Designing a nanobody against a Rho-binding antiterminator

The target is a Rho-binding antiterminator from Bacteroidota.

Target sequence: MKREPYHPISCDFHSELELLAMRGTACEIVYLDEKDQTRTITDQIADLYTRRKEEFLLLRNGLTIRLDRLVSVNGMALKNYC

Starting nanobody, numbered sequentially along the chain: QVQLVESGGGLVQAGGSLRLSCAVSGRTDDIESVGWFRQAPGKEREFVATIIWVNGFPLYADSVKGRFTISRDTAKNMVFLQMNSLKIEDTALYYCAVLDYSIVSNVPKPKDYNYWGQGTQVTVSS

A model of the two together, with the target as the first chain:
Amino acid sequence: MKREPYHPISCDFHSELELLAMRGTACEIVYLDEKDQTRTITDQIADLYTRRKEEFLLLRNGLTIRLDRLVSVNGMALKNYC
Amino acid sequence: QVQLVESGGGLVQAGGSLRLSCAVSGRTDDIESVGWFRQAPGKEREFVATIIWVNGFPLYADSVKGRFTISRDTAKNMVFLQMNSLKIEDTALYYCAVLDYSIVSNVPKPKDYNYWGQGTQVTVSS
């Protein structure tokens, strides 16, 4: 499968994700799946990691999301951190 | 690219244990996750367990939680599946598989995995 270009998210939003991961509280995650459809899930962030210069969110249920696919977290839209 | 060889299958009585091994060769820095899947005769191949290569985070199917443990040894490029408290229903051909990349990775499905081993048979008798 051809890799889609990665567009890093803002440093401010990344910092918010780090805080949520450290707190271990369940977050409402809205994201675009691989077919560009909006999905919503509530779970704890298990890790934030980098692979091949792309940043990923890992949820405790095993779901991984490249950070530029996130739409909002706990109602905070990524575009508001632009 | 990535090649996979399973071992450790065999015949075991219900309640017993087996440890499956998967030797991973090739470009391991291209690996997102490694998974174990299984297929019983007349059934679809189903997810058993996966492990994220970079951080070792495991995921299990509900049917094996608490009985099976996935682990990896990055120095030896090995993935293991420790299977305890085996049931007759665990009888299947077990496959090791690699996912090399995904933007969003949902519930593990066989169609998402890029490289597969040939499988190792596990047979649980009563």
């Amino acid at each position: 499968m051809k890799r889609e270009p990665y567009h890093p998210i803002s440093c401010d939003f990344h910092s918010e994700l780090e805080l949520l991961a450290m707190r271990g509280t369940a977050c409402e995650i809205v994201y675009l799946d691989e077919k560009d459809q909006t999905r919503t899930i509530t779970d704890q962030i298990a890790d934030l990691y980098t692979r091949r210069k792309e940043e990923f969110l890992l949820l405790r249920n095993g779901l991984t999301i490249r950070l530029d696919r996130l739409v909002s977290v706990n109602g905070m839209a990524l575009k508001n951190y632009c | 690219q990535v090649q996979l060889v399973e071992s450790g299958g065999g015949l075991v009585q219900a309640g017993g244990s087996l440890r499956l091994s998967c030797a991973v060769s090739g470009r391991t820095d291209d690996i997102e996750s490694v998974g174990w899947f299984r297929q019983a005769p007349g059934k679809e191949r189903e997810f058993v367990a996966t492990i994220i290569w970079v951080n070792g985070f495991p995921l299990y199917a509900d049917s094996v939680k608490g009985r099976f443990t996935i682990s990896r040894d990055t120095a030896k490029n090995m993935v293991f599946l420790q299977m305890n408290s085996l049931k007759i229903e665990d009888t299947a051909l077990y496959y090791c598989a690699v996912l090399d990349y995904s933007i969003v990775s949902n519930v593990p499905k066989p169609k998402d995995y890029n490289y597969w081993g040939q499988g190792t048979q596990v047979t649980v008798s009563s």

All structures and effects on binding described here are computed predictions, and none has been confirmed by experiment.

1. The paired mutation I52Y/S102E is predicted to underperform the starting design by a wide margin. Originally, binder I52 in CDR2 rests against target L58, while S102 in CDR3 only grazes target F56. The mutant cannot be placed reliably on the target, so it has no contacts to compare. Both new side chains are larger, which may cause crowding, but their effects cannot be separated. The starting design remains the running best.

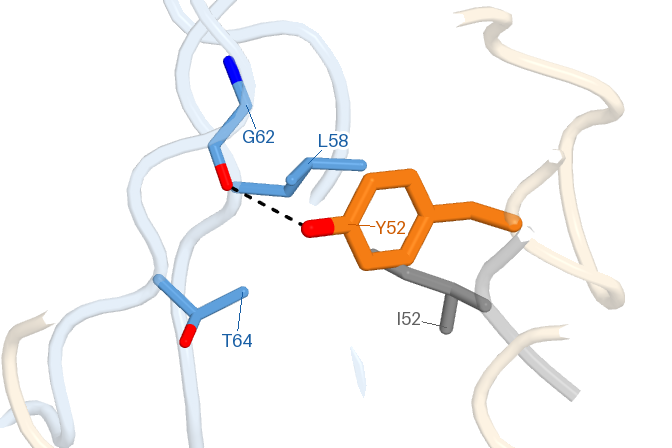
The I52Y mutation is shown near target L58, G62 and T64, with the old side chain gray, the new one orange and target residues blue. Dashes in these pictures mark polar contacts in a single prediction; the text counts only contacts that most of the models share.

2. The binder with I52D is a far weaker predicted hit than the running best, and again no dependable pose emerges. Isoleucine offers a nonpolar partner to L58, which lies on a target strand. Aspartate is shorter and carries a charge that is costly to remove from water, so the likely problem is a poor match to this hydrophobic spot. I52 stays.

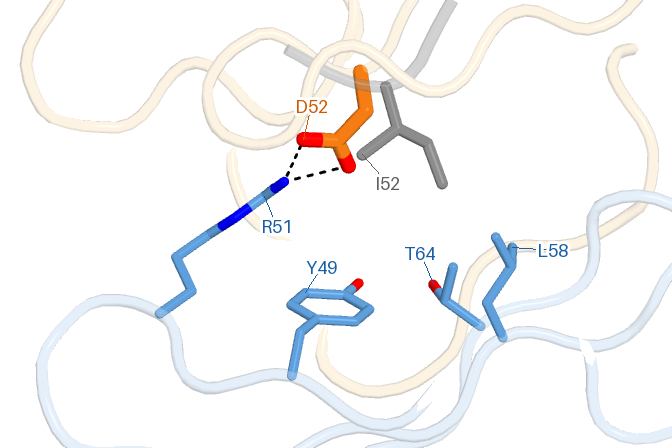
The binder's I52D mutation is shown with target Y49, R51, L58 and T64.

3. After D29N/I103Y, predicted affinity for the target is reduced. CDR1 residue 29 only brushes target R51 and R52 in either form. In CDR3, I103 lies against target E4, R66 and R69 and pairs its backbone with that of R66. Tyrosine keeps the pairing and both arginine contacts, trades E4 for target R3 and E34, and forms a backbone hydrogen bond to E34, as does binder V104. These additions do not explain the decline, which could come from either mutation. Neither is kept.

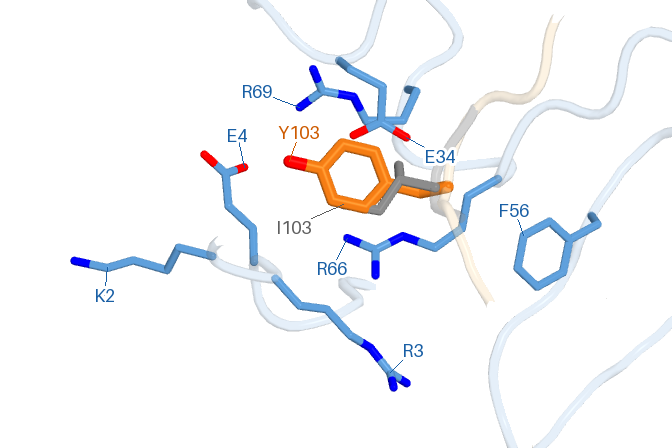
The binder's I103Y mutation is shown with target R3, E4, E34, R66 and R69.

4. With D30N/S105A, modelled binding rises. In CDR1, asparagine keeps the backbone hydrogen bond to target R51 but gives up aspartate's salt bridge with target R52. In CDR3, alanine preserves the backbone pairing with target T64 and adds further backbone hydrogen bonding there. Binder V107 now pairs with the backbone of target G62, and binder D29 makes a backbone hydrogen bond to R52, although I52 loses target L58 and V104 loses target R69. A better fit of CDR3 along the target strand may contribute, but this step cannot divide the credit. The double mutant becomes the running best.

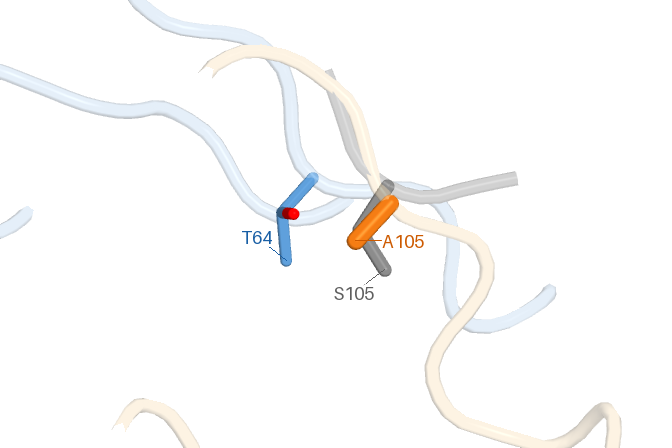
The binder's S105A mutation is shown beside target T64.

5. I103E matches the running best in predicted binding. Isoleucine here contacts target E34, R66 and R69. Glutamate retains the backbone pairing with R66, forms salt bridges with R66 and R69, and hydrogen bonds to the backbone of target E4. The cost of desolvating a charge near the target's own glutamates may cancel the benefit of those bridges. I103 is retained.

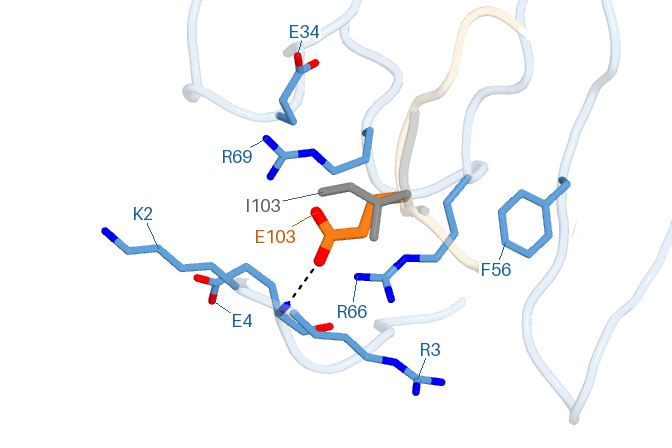
The binder's I103E mutation is shown among target E4, E34, R66 and R69.

6. The binder with Y101D is a stronger predicted hit and becomes the running best. The CDR3 tyrosine lies against target R3, E54 and F56 and hydrogen bonds to E54 and R66. Aspartate concentrates on R3, near the target's N terminus, with a salt bridge and a backbone hydrogen bond. A short acid plausibly suits this arginine better than a ring does. CDR1 also adjusts: N30 hydrogen bonds to target R51 and leans on target R52, while D29 and I31 lose backbone hydrogen bonds.

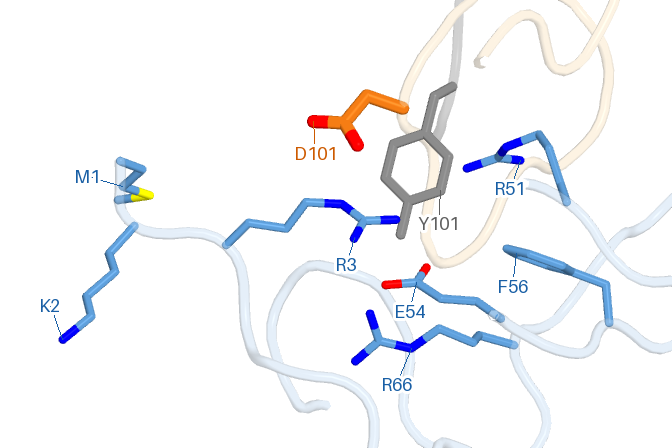
The binder's Y101D mutation is shown with target R3, R51, E54, F56 and R66.

7. Predicted affinity after D101W is sharply reduced. Tryptophan spreads over target R3, R51 and F56 but loses both the salt bridge and the backbone hydrogen bond to R3, and the CDR1 contacts with target R51 and R52 rearrange. Since aspartate surpasses both tyrosine and tryptophan, the polar grip on R3 appears to be worth more than broad aromatic contact. D101 stays.

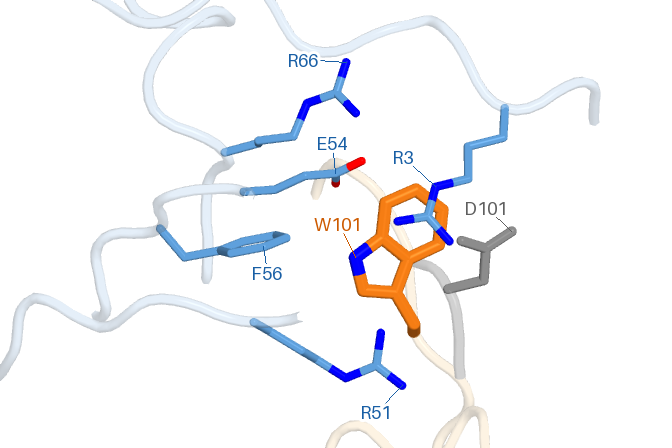
The binder's D101W mutation is shown with target R3, R51 and F56.

8. With N55Y/F57M in CDR2, binding drops in the model. Tyrosine keeps the hydrogen bond that N55 makes to target D47 and also settles against target D47, Y49 and L58. Methionine reaches only L58, whereas F57 also covers target A46 and R60. Contact is thus gained at one position and lost at the other, and the decline cannot be assigned to either. Both mutations are dropped.

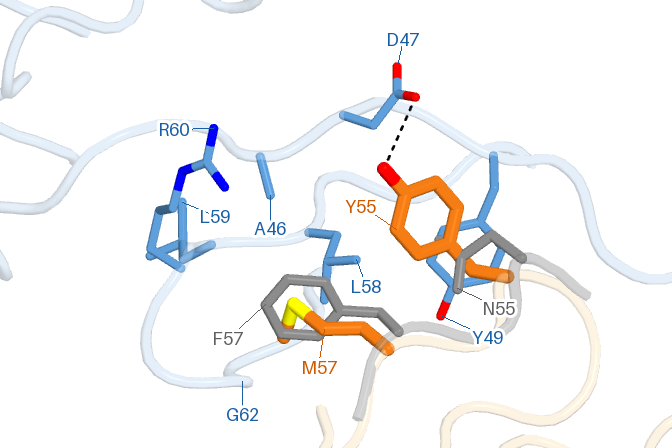
The binder's N55Y/F57M mutations are shown with target A46, D47, Y49, L58 and R60.

9. F57V/D101G is computed to fall far short of the running best, and the complex has no reliable pose. Valine is much smaller than the ring that spans target A46, L58 and R60. Glycine cannot form the salt bridge with target R3 and may loosen CDR3. Losing that bridge fits the earlier results at binder position 101, but valine's share is unknown. The pair is discarded.

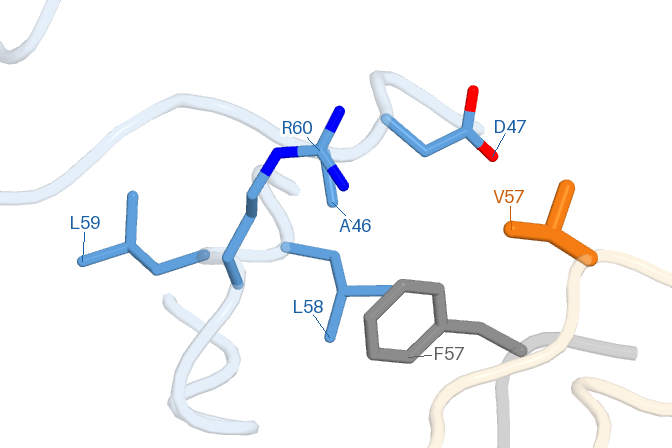
The binder's F57V mutation is shown with target A46, D47, L58 and R60.

10. The binder with R27P is a comparable hit to the running best, by prediction. R27 in CDR1 sits near target R52, bringing positive charges together, whereas proline makes no lasting contact. Removing this apparent repulsion brings no clear gain, perhaps because exposed arginines can move apart and be screened by water. R27 stays.

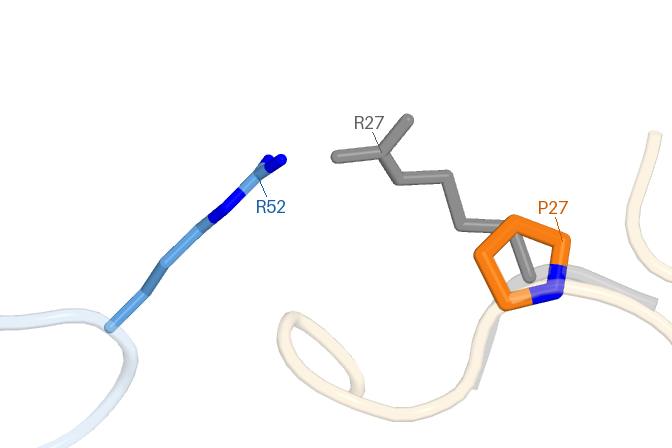
The binder's R27P mutation is shown near target R52.

11. Affinity after L59I is predicted to be reduced. The CDR2 leucine touches G62 in a target loop, and isoleucine loses this contact without finding another. The side chains have the same formula, but isoleucine branches closer to the backbone, so shape probably matters here as well as hydrophobicity. L59 is kept.

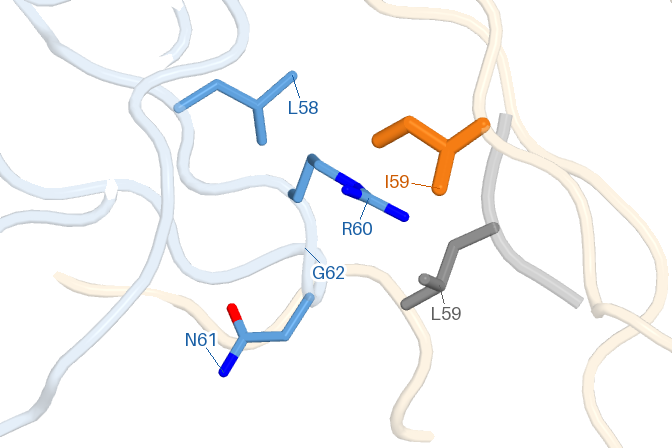
The binder's L59I mutation is shown with target L58, R60, N61 and G62.

12. With the reversion N30D, modelled binding drops. Aspartate restores the salt bridge with target R52 and has a backbone hydrogen bond to target R51, but asparagine's side-chain hydrogen bond to R51 disappears. Binder E32 also loses contact with target T64. One possible reason is that another acid is unfavorable in a loop already carrying D29 and E32. N30 stays, and the result suggests that it contributes to the gain in step 4.

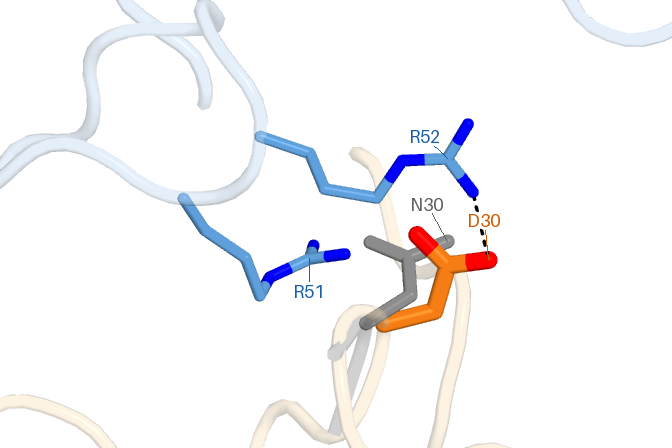
The binder's N30D mutation is shown with target R51 and R52.

13. I103Y, now on its own, is predicted to underperform the running best by a large margin. Tyrosine keeps the backbone pairing with target R66 and hydrogen bonds to the backbone of target E4, but leaves target R69. Binder D101 and S102 both lose their backbone hydrogen bonds to target R3. The ring seems to gain its contacts at its neighbors' expense, and I103 is retained.

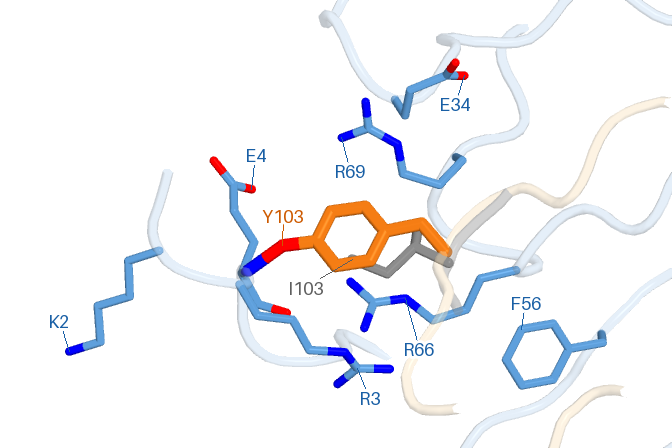
The binder's I103Y mutation is shown among target R3, E4, R66 and R69.

14. The binder with S102Q is a much weaker predicted hit. In the running best, this CDR3 serine makes backbone hydrogen bonds to target R3 and R51, and its hydroxyl also bonds to R51. Glutamine merely skims R3, R51 and target F56, and binder D29 loses a salt bridge with target R52. The site probably needs a small residue that lets the backbone approach closely, which would also fit the S102E pair in step 1. S102 stays.

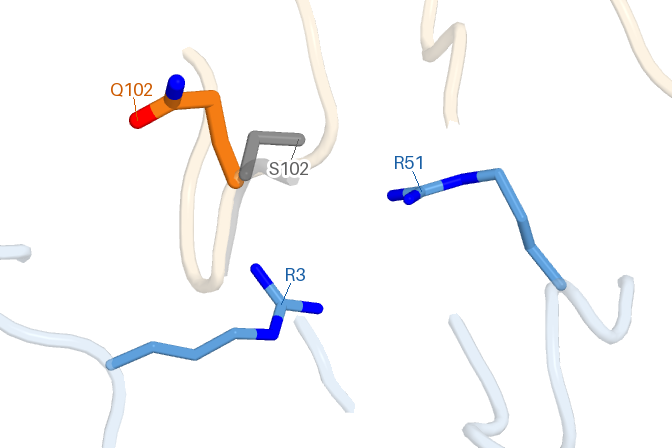
The binder's S102Q mutation is shown with target R3 and R51.

15. Computed affinity after I103H is greatly reduced. Histidine hydrogen bonds to target E34 and the backbone of target E4, and keeps the pairing with target R66. Like tyrosine in step 13, however, it leaves target R69 and costs D101 and S102 their backbone hydrogen bonds to target R3. Since glutamate is tolerated in an earlier design, the difficulty seems to be a rigid ring rather than polarity. I103 again stays.

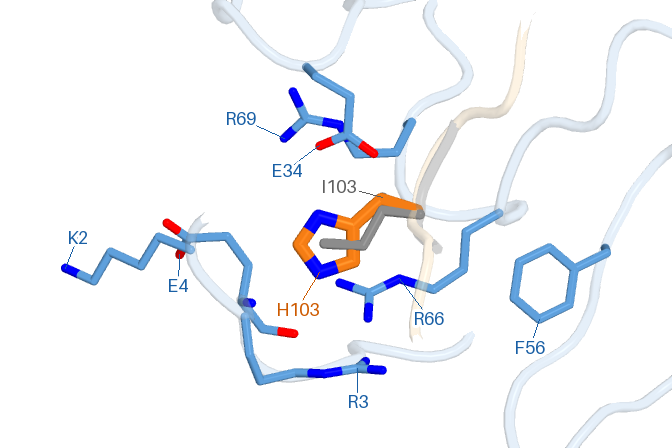
The binder's I103H mutation is shown with target R3, E4, E34, R66 and R69.

16. With P108M, binding rises in the model. This CDR3 proline has no persistent contact, whereas methionine lies against N61 and G62 in a target loop. Elsewhere, binder N30 moves its side-chain hydrogen bond from target R51 to R52, and binder F57 exchanges target R60 for D47. The long, flexible side chain likely covers previously unused surface, and removing proline may also free the backbone. This mutant becomes the running best.

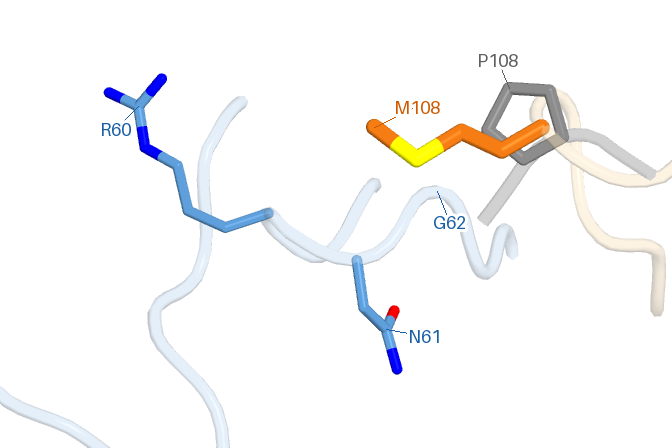
The P108M mutation is shown with target R60, N61 and G62, with the earlier binder superimposed on the new pose.

17. F57T is predicted to match the running best. The CDR2 phenylalanine rests on target A46, D47 and L58, while threonine touches only D47 and hydrogen bonds to it. That polar interaction may make up for the lost nonpolar contact, so a ring is not essential here. With no clear gain, F57 stays.

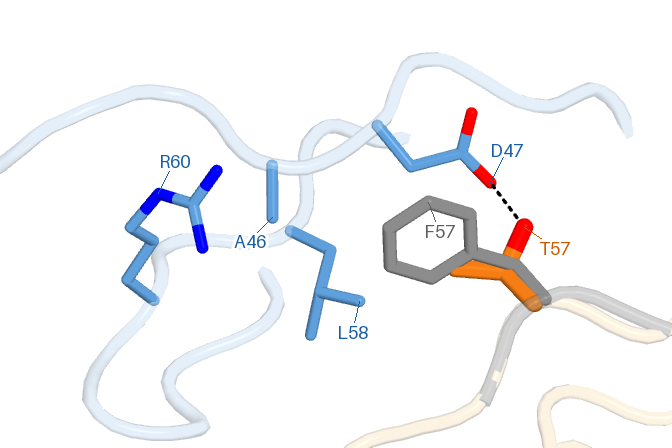
The binder's F57T mutation is shown with target A46, D47 and L58.

18. The binder with F57L/V104G is a weaker predicted hit. Leucine retains only the contact with target D47 and cannot offer threonine's hydrogen bond. In CDR3, V104 nestles among target Y31, D33, I65 and R69, whereas glycine just brushes target T64. Binder D101 gains a salt bridge with target R51 but approaches the like-charged target E54 and loses its backbone hydrogen bond to target R3. Emptying the valine site is a plausible cause, although leucine may contribute. Neither mutation is kept.

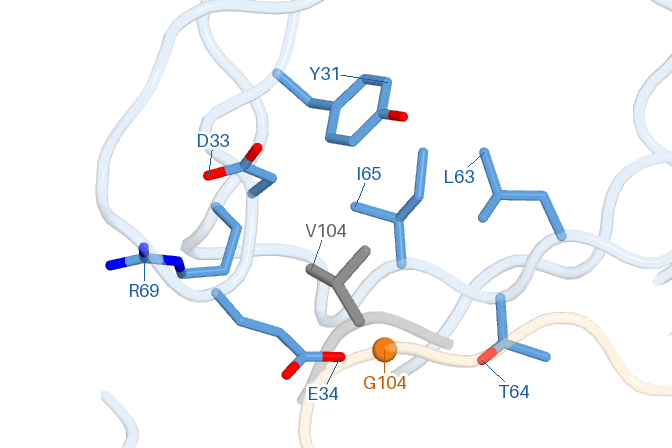
The binder's V104G mutation is shown with target Y31, D33, T64, I65 and R69.

19. Predicted affinity after N30R is essentially unchanged. Arginine still lies against target R52, but it brings like charges together and lacks asparagine's hydrogen bonds to target R51 and R52. The contacts do not explain why this is tolerated. Together with step 12, it suggests that avoiding an acid here matters more than any particular hydrogen bond. N30 is retained.

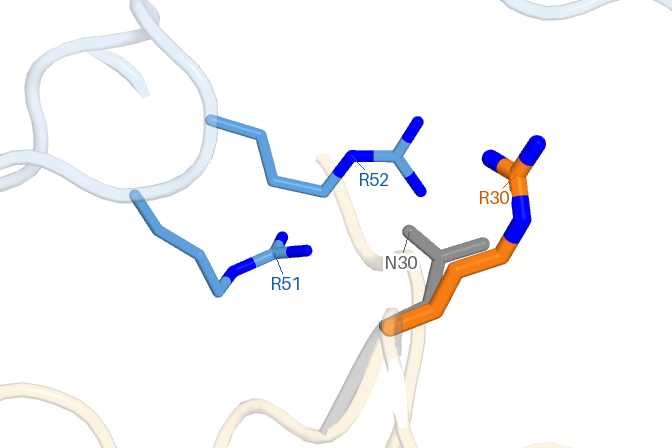
The binder's N30R mutation is shown with target R51 and R52.

The overall best design is the one from step 16, carrying D30N/Y101D/S105A/P108M. It has a confidently modelled interface and is predicted to bind far better than the starting nanobody.

Final sequence: QVQLVESGGGLVQAGGSLRLSCAVSGRTDNIESVGWFRQAPGKEREFVATIIWVNGFPLYADSVKGRFTISRDTAKNMVFLQMNSLKIEDTALYYCAVLDDSIVANVMKPKDYNYWGQGTQVTVSS

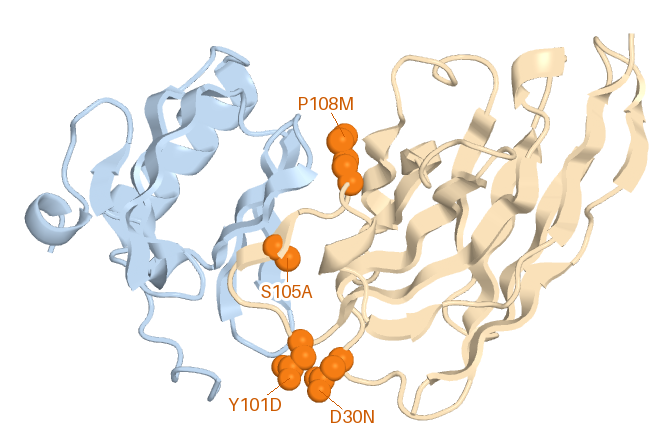
The whole final complex is shown with the target pale blue, the binder pale orange and the side chains that differ from the start as orange spheres.

The predictions favor a binder whose CDR3 runs along the target, with binder residues 103, 105 and 107 pairing backbone to backbone with target R66, T64 and G62. Along this stretch they favor a short acid at 101 for target R3, a small serine at 102 beside target R3 and R51, and a side chain without a ring at 103, where isoleucine and glutamate fare similarly. Methionine at 108 covers target N61 and G62. Valine at 104 fills the site by target Y31 and I65, and alanine suits 105, although neither position is tested alone.

In CDR2, the predictions favor the nonpolar I52 against target Y49 and L58, leucine at 59, and either phenylalanine or threonine at 57 beside target D47, to which binder N55 also hydrogen bonds. In CDR1, binder E32 bridges to target R51, and position 30 accepts asparagine or arginine.

The changes to avoid are aspartate at 30 or 52, isoleucine at 59, aromatic rings at 101 or 103, and a longer side chain at 102. Although the target presents several arginines, an added salt bridge does not reliably improve predicted binding, and new contacts are a poor trade when they displace the CDR3 backbone hydrogen bonds to target R3.